Changing a small helical binder for MraZ, one mutant at a time

The target is the transcriptional regulator MraZ from a Lentisphaerota bacterium.

Target sequence: MEDDELFFCRDYTHALDSQYRVTLPSAWRSGDGGPHLVLFPGRDRDLLLFPYSMFQEFLVRARSSALANPAAQAALAQIGRVVRDIRPDKQGRIKLEKEMLEAIGVENQLVMAGAITHIKLCAPQNWQPVELGDASVFLDEVQKLNENDSDGFGALLSKLTGKGGKA

Starting binder, 64 residues: SLAEYPIGELMMMHFADLDALEAEGKEKGYSPEELEKRMNELTIKYILAMANFAAEYRREPLGQ

This is the structural model for those sequences.
Amino acid sequence: MEDDELFFCRDYTHALDSQYRVTLPSAWRSGDGGPHLVLFPGRDRDLLLFPYSMFQEFLVRARSSALANPAAQAALAQIGRVVRDIRPDKQGRIKLEKEMLEAIGVENQLVMAGAITHIKLCAPQNWQPVELGDASVFLDEVQKLNENDSDGFGALLSKLTGKGGKA
Amino acid sequence: SLAEYPIGELMMMHFADLDALEAEGKEKGYSPEELEKRMNELTIKYILAMANFAAEYRREPLGQ
């Protein structure tokens, strides 16, 4: 009801202060200070911030599924070593670890790019948004997932985008 | 494979695959017990993939 989906649009570049804090854009804040987030390391010199509610959803199922499974319990501990609880202060600032920022090449400026369901954090020199004409990479991935579906969404999407590779 | 994806993407993929599995269960008539078993197995696979990423992340030299 009030806990409707948070989504994150646009990208912003903000400066870090001397305590490695950055202010979340006001568009992404609701209530006092902003959303409760969880930080994950990314693949390509980035960090990802997800709503805590999304991670909490995962935890509920993961905890149940890992009960009596020692390998899964050990795996959860490994996940816990790299995940961070991020709570904005009353001014909407989040504090990031110096070592994680250094690992992604951030010095004093941080890009915060909305990826709808989460936020991508990276150094300005590493921010490379996909240009319009290059979006076919995403559509190719959708088509790979749907190629054994002879009708339905994959076929419709192919028609709407006019991709030429499916002759 | 799941090894290609970082933890956050795996988490989102896990949600999507659970939804697809629930739809499959309705289509194929899985009992509640069969559906829960399959959801647990799927979740364990994702937990293990996420842990693999976490272990590789900690072992790599810090990037340049």

Every structure and every outcome described here is computed by a structure prediction model, and none has been tested in the laboratory.

1. The first mutant carries Tyr5Ser, in the loop before the binder's first helix, and Ala51Leu, in its second helix. It is expected to be a much weaker binder than the starting design, which remains the current lead. Before the change, Tyr5 only grazes the target's Arg43, while Ala51 sits against the target's Ala75. The model finds no reliable placement for either new side chain, so there are no new contacts to interpret. One possible reason is that leucine is too bulky for a spot where alanine fits closely.

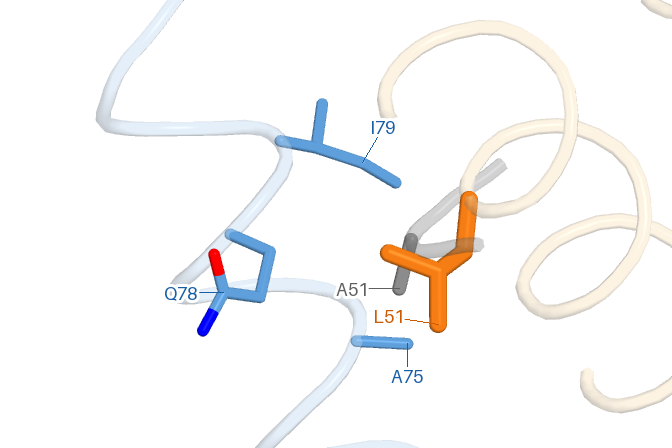
Close-up of the binder mutation Ala51Leu near the target's Ala75, Gln78 and Ile79, with the old side chain in gray, the new one in orange and the target's residues in blue. In every panel, a dashed line is a polar contact in that particular model; the discussion ignores those that don't recur across predictions.

2. The next mutant pairs Pro6Ala, in the same loop, with Ala51Leu again. The predicted effect is strongly negative, and the starting design stays in the lead. Pro6 rests on the target's Gly42 and Arg43; the smaller Ala6 keeps only Gly42. Leu51 holds Ala75 and adds the target's Gln78, and the binder's Glu56 gains a salt bridge with Arg43, yet the binder's Ile47 loses Ala75. More contact at position 51 does not bring a better prediction, which again fits a shortage of room there, though neither mutation was tried alone.

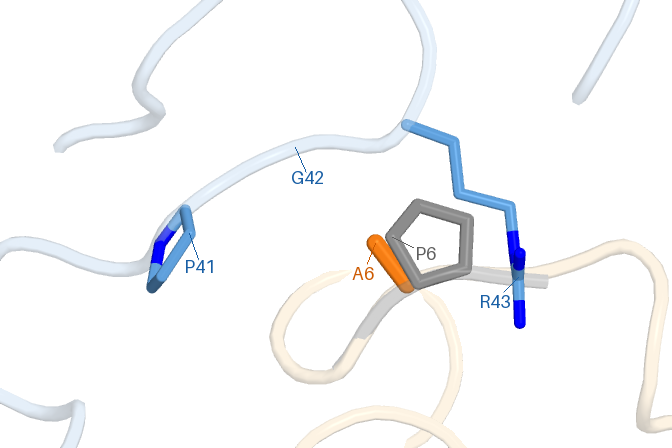
Close-up of the binder mutation Pro6Ala near the target's Pro41, Gly42 and Arg43.

3. This mutant combines Leu48Phe and Arg58Gln, both in the second helix. It is predicted to strengthen binding, so both mutations are carried forward in the new current lead. Leu48 makes only slight contact with the target's Ala71 and Ala75, whereas Phe48 lies firmly against Ala71, Ala72 and Ala75. Arg58 sits close to the target's Arg81, a pairing of like charges; Gln58 still rests on Arg81 and Val82 and forms a hydrogen bond with Gln78. A larger hydrophobic surface and one less repulsion may both help, but the pair cannot be separated here.

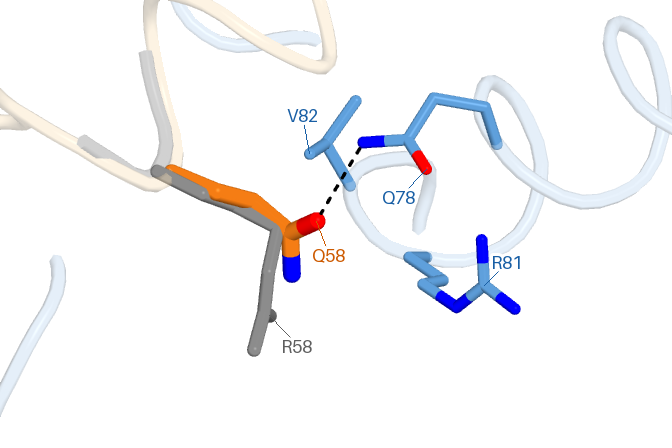
Close-up of the binder mutation Arg58Gln near the target's Gln78, Arg81 and Val82.

4. Here Met11Trp, in the first helix, joins Met50Phe, in the second. Binding is predicted to weaken greatly, and the lead does not change. Met11 reaches a greasy cluster on the target: Phe40, Phe50, Met54, Phe55 and Phe58. Trp11 keeps all of these but Phe40. Phe50 of the binder holds the target's Phe58 and Ile79 and picks up Phe40. Nearby, the binder's Met12 leaves the target's Phe50 and His118 for Thr117. Two rigid rings may crowd a region that flexible methionines fill more easily.

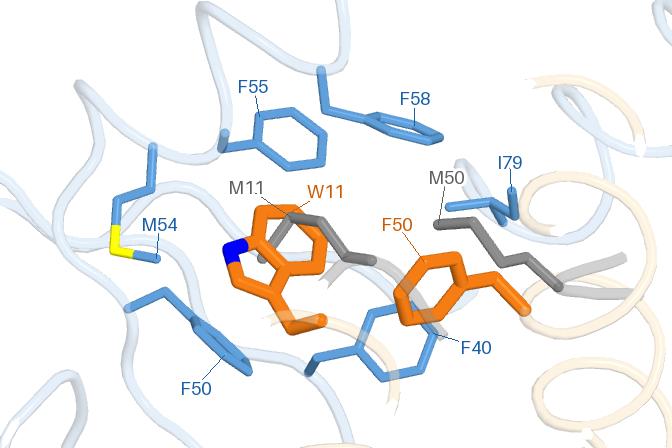
Close-up of the binder mutations Met11Trp and Met50Phe near the target's Phe40, Phe50, Met54, Phe55, Phe58 and Ile79.

5. Three mutations come together in this mutant: Glu36Asp and Met50Thr in the second helix, and Gln64Asp at the chain's end. It is expected to be a far weaker binder, so the current lead is kept. Glu36 forms a salt bridge with the target's Arg61, and the shorter Asp36 makes no steady contact. Thr50 holds on to the target's Ile79 but loses Phe58, as expected for a smaller, more polar side chain. The binder's Asn40 also loses its hydrogen bond to Arg61. Position 64 touches nothing before or after.

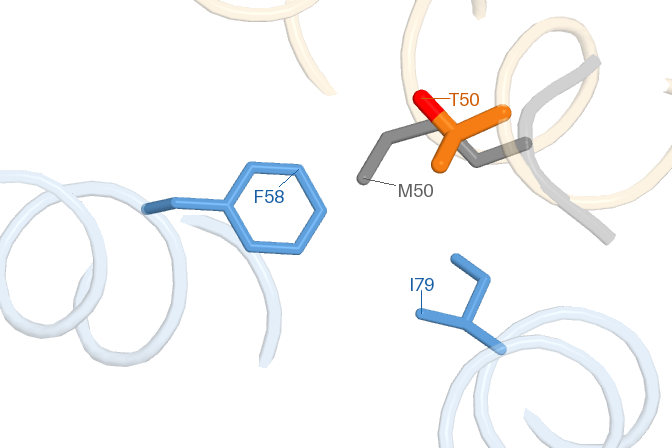
Close-up of the binder mutation Met50Thr near the target's Phe58 and Ile79.

6. Glu36Thr and Ala54Phe, both in the second helix, make up the next mutant. Affinity is expected to drop sharply, and the lead stands. Thr36 has no charge with which to keep the salt bridge to the target's Arg61, and Asn40 again loses its hydrogen bond to that arginine. Ala54 rests on the target's Gln78 and Val82. Phe54 gives up Gln78 but spreads over Phe40, Pro41, Ile79 and Val82. The added contacts do not rescue the prediction, perhaps because so large a ring forces its surroundings to shift.

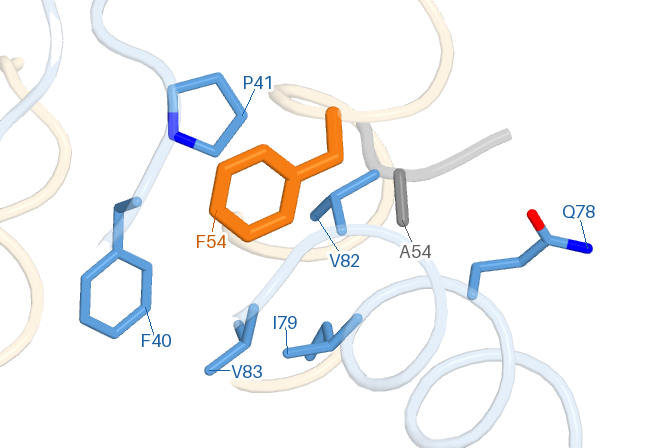
Close-up of the binder mutation Ala54Phe near the target's Phe40, Pro41, Gln78, Ile79, Val82 and Val83.

7. This mutant has Pro6Asp in the first loop, Glu22Lys near the end of the first helix and Pro61Asn near the end of the second. The predicted effect is positive, and all three mutations join the current lead. Asp6 still rests on the target's Gly42 and Arg43, and its side chain adds a hydrogen bond to the backbone of Arg43, which proline's side chain cannot make. It does sit near the target's Asp46, a like charge. Asn61 settles on the target's Ala103, which Pro61 only grazes. Position 22 has no steady contact either way, so the contacts give Lys22 no clear role.

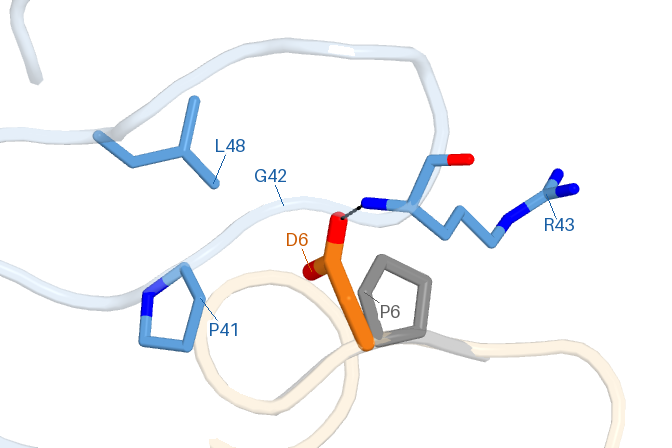
Close-up of the binder mutation Pro6Asp near the target's Pro41, Gly42, Arg43 and Leu48.

8. Met39Lys, Met50His and Ala54Ile, all in the second helix, are tried together. The mutant is predicted to bind much more weakly, and the lead remains in place. Lys39 still lies on the target's Arg61, but now sets one positive charge near another. His50 loses the target's Phe58 and keeps Ile79, while Ile54 exchanges Gln78 for Ile79 and keeps Val82. The binder's Phe15 also loses Phe58. A more polar residue at 50 and a bulkier one at 54 are both plausible causes, and this mutant cannot tell them apart.

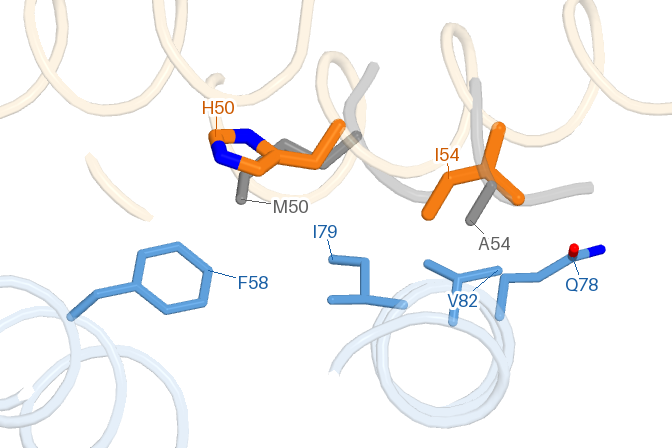
Close-up of the binder mutations Met50His and Ala54Ile near the target's Phe58, Gln78, Ile79 and Val82.

9. The next mutant takes Asn40Asp and Phe48Leu in the second helix, with Leu62Met in the loop after it. Predicted binding is about the same, and the mutations are not carried forward. Asn40 has hydrogen bonds to the target's Arg61 and Ser65; Asp40 keeps the one to Ser65 and forms a salt bridge with Arg61. Leu48 falls back to slight contact with Ala71 and Ala75. Met62 leaves the target's Met100 and only brushes Arg81, Val82 and Arg84. A gain in charge pairing may offset the lost packing.

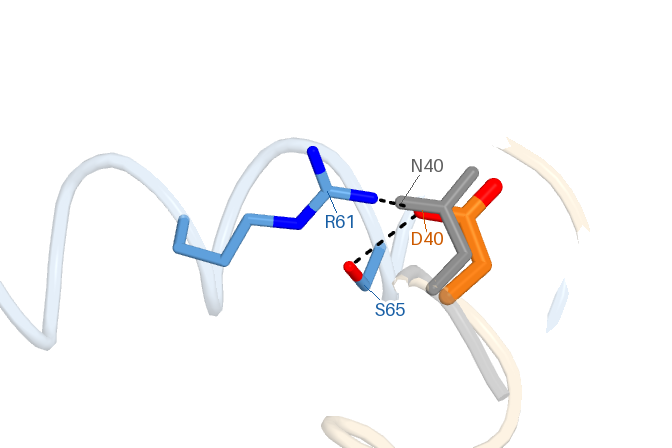
Close-up of the binder mutation Asn40Asp near the target's Arg61 and Ser65.

10. Phe15Asn and Leu18Ile both fall in the first helix. No real change in affinity is expected, and the current lead is retained. Phe15 lies against the target's Met54, Glu57 and Phe58. Asn15 gives up the hydrophobic contact with Phe58, but its side chain hydrogen-bonds to Glu57 and to the backbone of Met54. Ile18 touches the target's Arg61 more lightly than Leu18 does. New polar bonds may make up for the lost aromatic surface, which would suit a site with both greasy and polar partners.

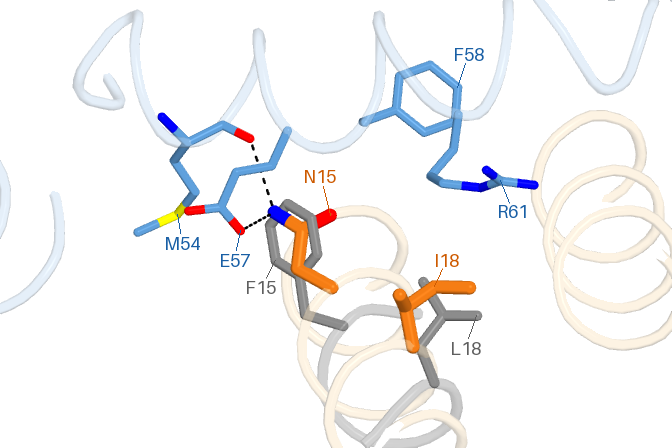
Close-up of the binder mutations Phe15Asn and Leu18Ile near the target's Met54, Glu57, Phe58 and Arg61.

11. Met11Glu, Phe15Met and Leu18Ala change three positions along the first helix. This mutant is expected to be a weaker binder, leaving the lead as it was. Glu11 forms a side-chain hydrogen bond to the backbone of the target's Phe55 and still touches Phe55 and Phe58, but it loses Phe40, Phe50 and Met54. Met15 makes only light contact with Met54 and Glu57, and Ala18 no longer reaches Arg61. A charged side chain probably suits the greasy cluster around position 11 poorly, though the other two losses may contribute.

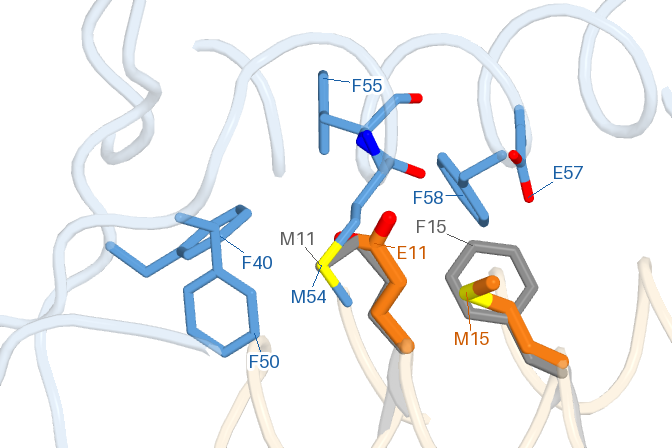
Close-up of the binder mutations Met11Glu and Phe15Met near the target's Phe40, Phe50, Met54, Phe55, Glu57 and Phe58.

12. In the second helix, Met39Arg, Thr43Phe and Phe53Leu are combined. Binding is predicted to weaken severely, and the lead is unchanged. Arg39 stays on the target's Arg61 despite the like charge. Phe43 keeps Arg61, Ala62 and Ser65 and adds Phe58 and Leu76. Leu53, by contrast, loses everything Phe53 touches: the target's Pro41, Gly42 and Arg43. The smaller side chain at 53 probably costs useful surface, but the other two mutations could also do harm.

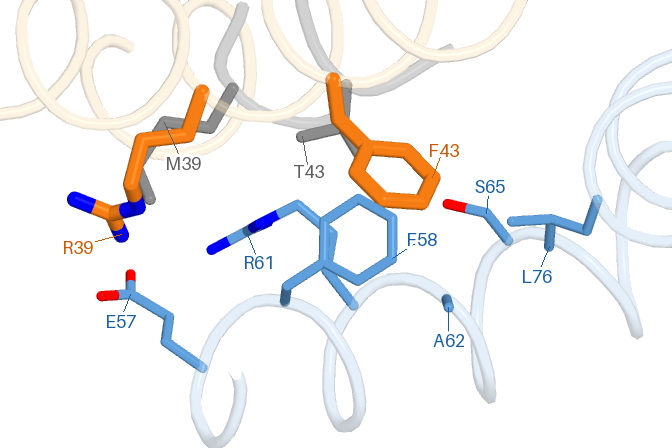
Close-up of the binder mutations Met39Arg and Thr43Phe near the target's Glu57, Phe58, Arg61, Ala62, Ser65 and Leu76.

13. Met39Lys returns, now with Ala55Asn and Gln58Arg, also in the second helix. The prediction is essentially level with the current lead, which stays. Lys39 keeps its contact with the target's Arg61, and Asn55 keeps Gln78. Arg58, the residue found in the starting design, retains the hydrogen bond to Gln78 and gains Val82, while again sitting near the like-charged Arg81. That hydrogen bond may soften the cost of the repulsion.

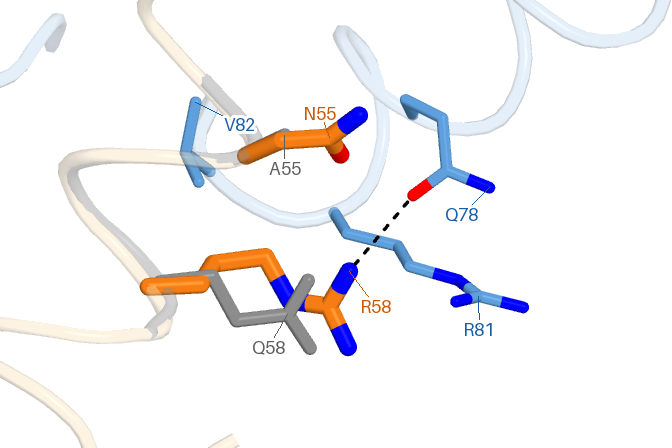
Close-up of the binder mutations Gln58Arg and Ala55Asn near the target's Gln78, Arg81 and Val82.

14. This mutant makes two quiet swaps in the second helix, Ile44Leu and Ala54Gly. Neither a gain nor a loss in affinity is predicted, so the lead carries on without them. Leu44 rests on the target's Ser65 just as Ile44 does, being similar in size and greasiness. Gly54 only skims Gln78 and Val82, where Ala54 sits more firmly. Losing alanine's single methyl group appears to matter little here.

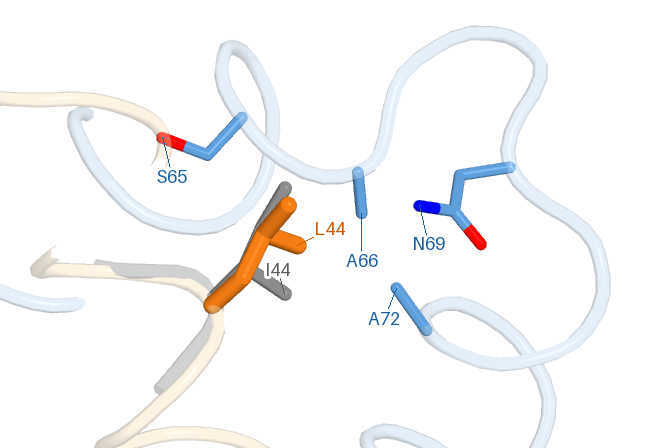
Close-up of the binder mutation Ile44Leu near the target's Ser65, Ala66, Asn69 and Ala72.

15. Tyr5Val in the first loop, Glu9Val at the start of the first helix and Leu62Tyr in the final loop form the next mutant. It is predicted to be a weaker binder, and the current lead holds. Val5 grazes the target's Arg43 as Tyr5 does. Glu9, however, has a salt bridge with Arg43, and Val9 has no steady contact. Tyr62 trades the target's Met100 for Glu99, and the binder's Asn61 loses Ala103. Losing the charge pair at position 9 is a likely contributor.

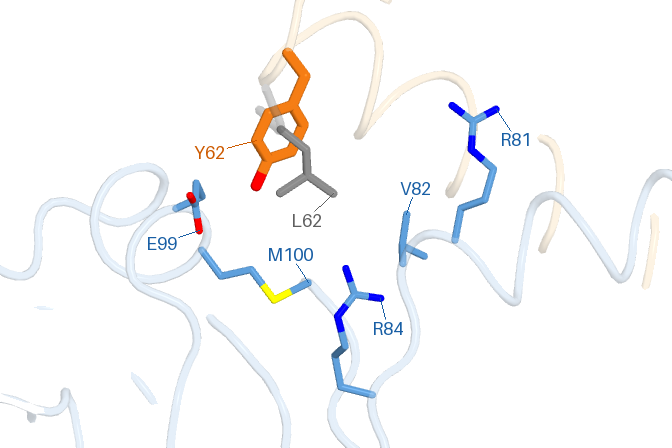
Close-up of the binder mutation Leu62Tyr near the target's Arg81, Val82, Arg84, Glu99 and Met100.

16. Glu9Leu, Phe15Met and Leu18Asp all lie in the first helix. Affinity is expected to be reduced, and the lead is kept. Leu9, like valine before it, cannot form the salt bridge with the target's Arg43. Met15 keeps Met54 but loses Glu57 and Phe58. Asp18 has a charge opposite to that of the target's Arg61, yet only grazes it. The lost charge pair and the lost aromatic surface may both count.

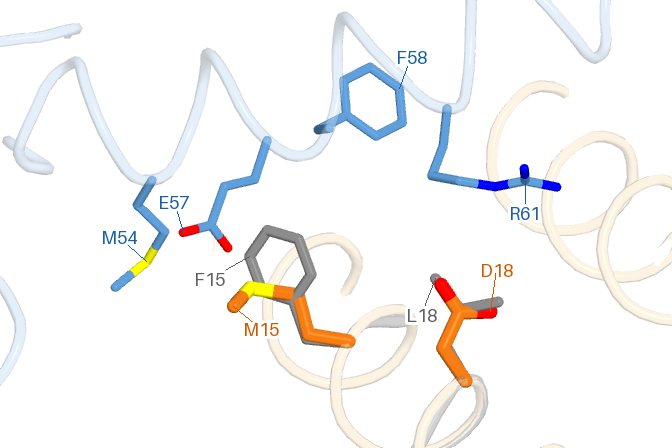
Close-up of the binder mutations Phe15Met and Leu18Asp near the target's Met54, Glu57, Phe58 and Arg61.

17. Met39Trp and Tyr57Val are paired in the second helix. The predicted effect is strongly negative, so the lead does not move. Trp39 still covers the target's Arg61, but the binder's Glu36 loses its salt bridge to that residue and Asn40 its hydrogen bond. Val57 keeps the target's Pro41 and loses Val82. The bulky tryptophan may disturb the polar partners around Arg61, while the smaller valine leaves less surface at 57.

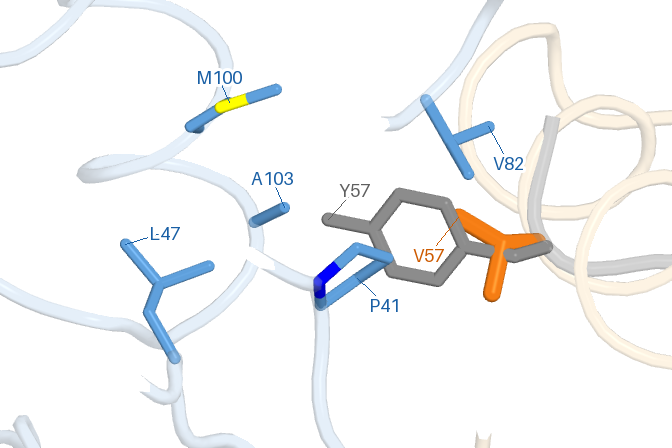
Close-up of the binder mutation Tyr57Val near the target's Pro41, Leu47, Val82, Met100 and Ala103.

18. Met12Phe in the first helix is joined by Glu36Gln and Ala54Met in the second. This mutant is expected to be a far weaker binder, and its mutations are not adopted. Phe12 keeps the target's Phe50, loses His118 and adds Met54 and Thr117. Gln36, without a charge, loses the salt bridge to Arg61. Met54 gives up Gln78 while reaching Phe40, Pro41, Ile79 and Val82. The lost charge and the extra bulk at 54 are both plausible causes.

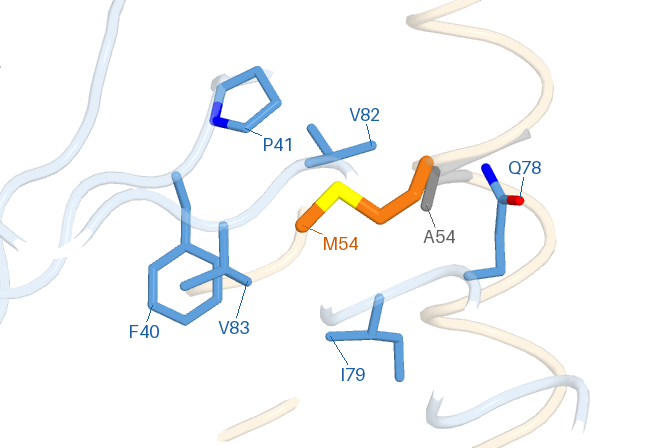
Close-up of the binder mutation Ala54Met near the target's Phe40, Pro41, Gln78, Ile79, Val82 and Val83.

The best design overall is the mutant from paragraph 7, which carries Pro6Asp, Glu22Lys, Leu48Phe, Arg58Gln and Pro61Asn. It is predicted to be a far stronger binder than the starting design.

Final binder: SLAEYDIGELMMMHFADLDALKAEGKEKGYSPEELEKRMNELTIKYIFAMANFAAEYQRENLGQ

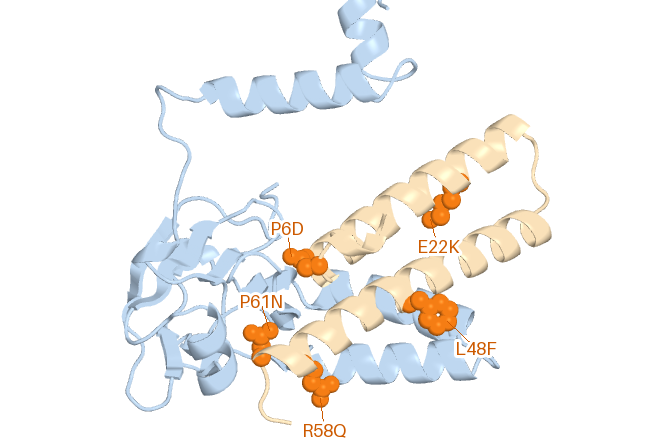
The whole final complex, with the target in pale blue, the binder in pale orange and the side chains that differ from the start as orange spheres.

What this target wants from a binder, as far as the predictions go, is a greasy core framed by well-placed charges. At positions 11 and 50 they favor methionine, facing the target's phenylalanines and Ile79; neither larger rings nor polar replacements did well, though always in company. Phenylalanine at 53 and tyrosine at 57 offer broad surface near Pro41, and the mutants that shrank them fared badly. Phenylalanine at 48 packs well on the target's alanines, but leucine was tolerated in one combination.

Around that core, the predictions favor glutamate at 9 for Arg43 and glutamate at 36 for Arg61. Every mutant that replaced either was predicted to be weaker, although other mutations were always present. Aspartate at 6 adds a bond to the backbone of Arg43. Position 40 suits asparagine or aspartate, both able to engage Arg61 and Ser65.

The clearest thing to avoid is bulk where the helices meet closely. Leucine at 51, and phenylalanine, isoleucine or methionine at 54, appeared only in mutants predicted to be much weaker, while glycine at 54 was tolerated. Other positions are more forgiving: 15 accepts asparagine, 44 accepts leucine, and 39 and 58 accept a positive charge in at least one combination. New contacts alone are a poor guide, since several mutants gained them and were still predicted to bind less well.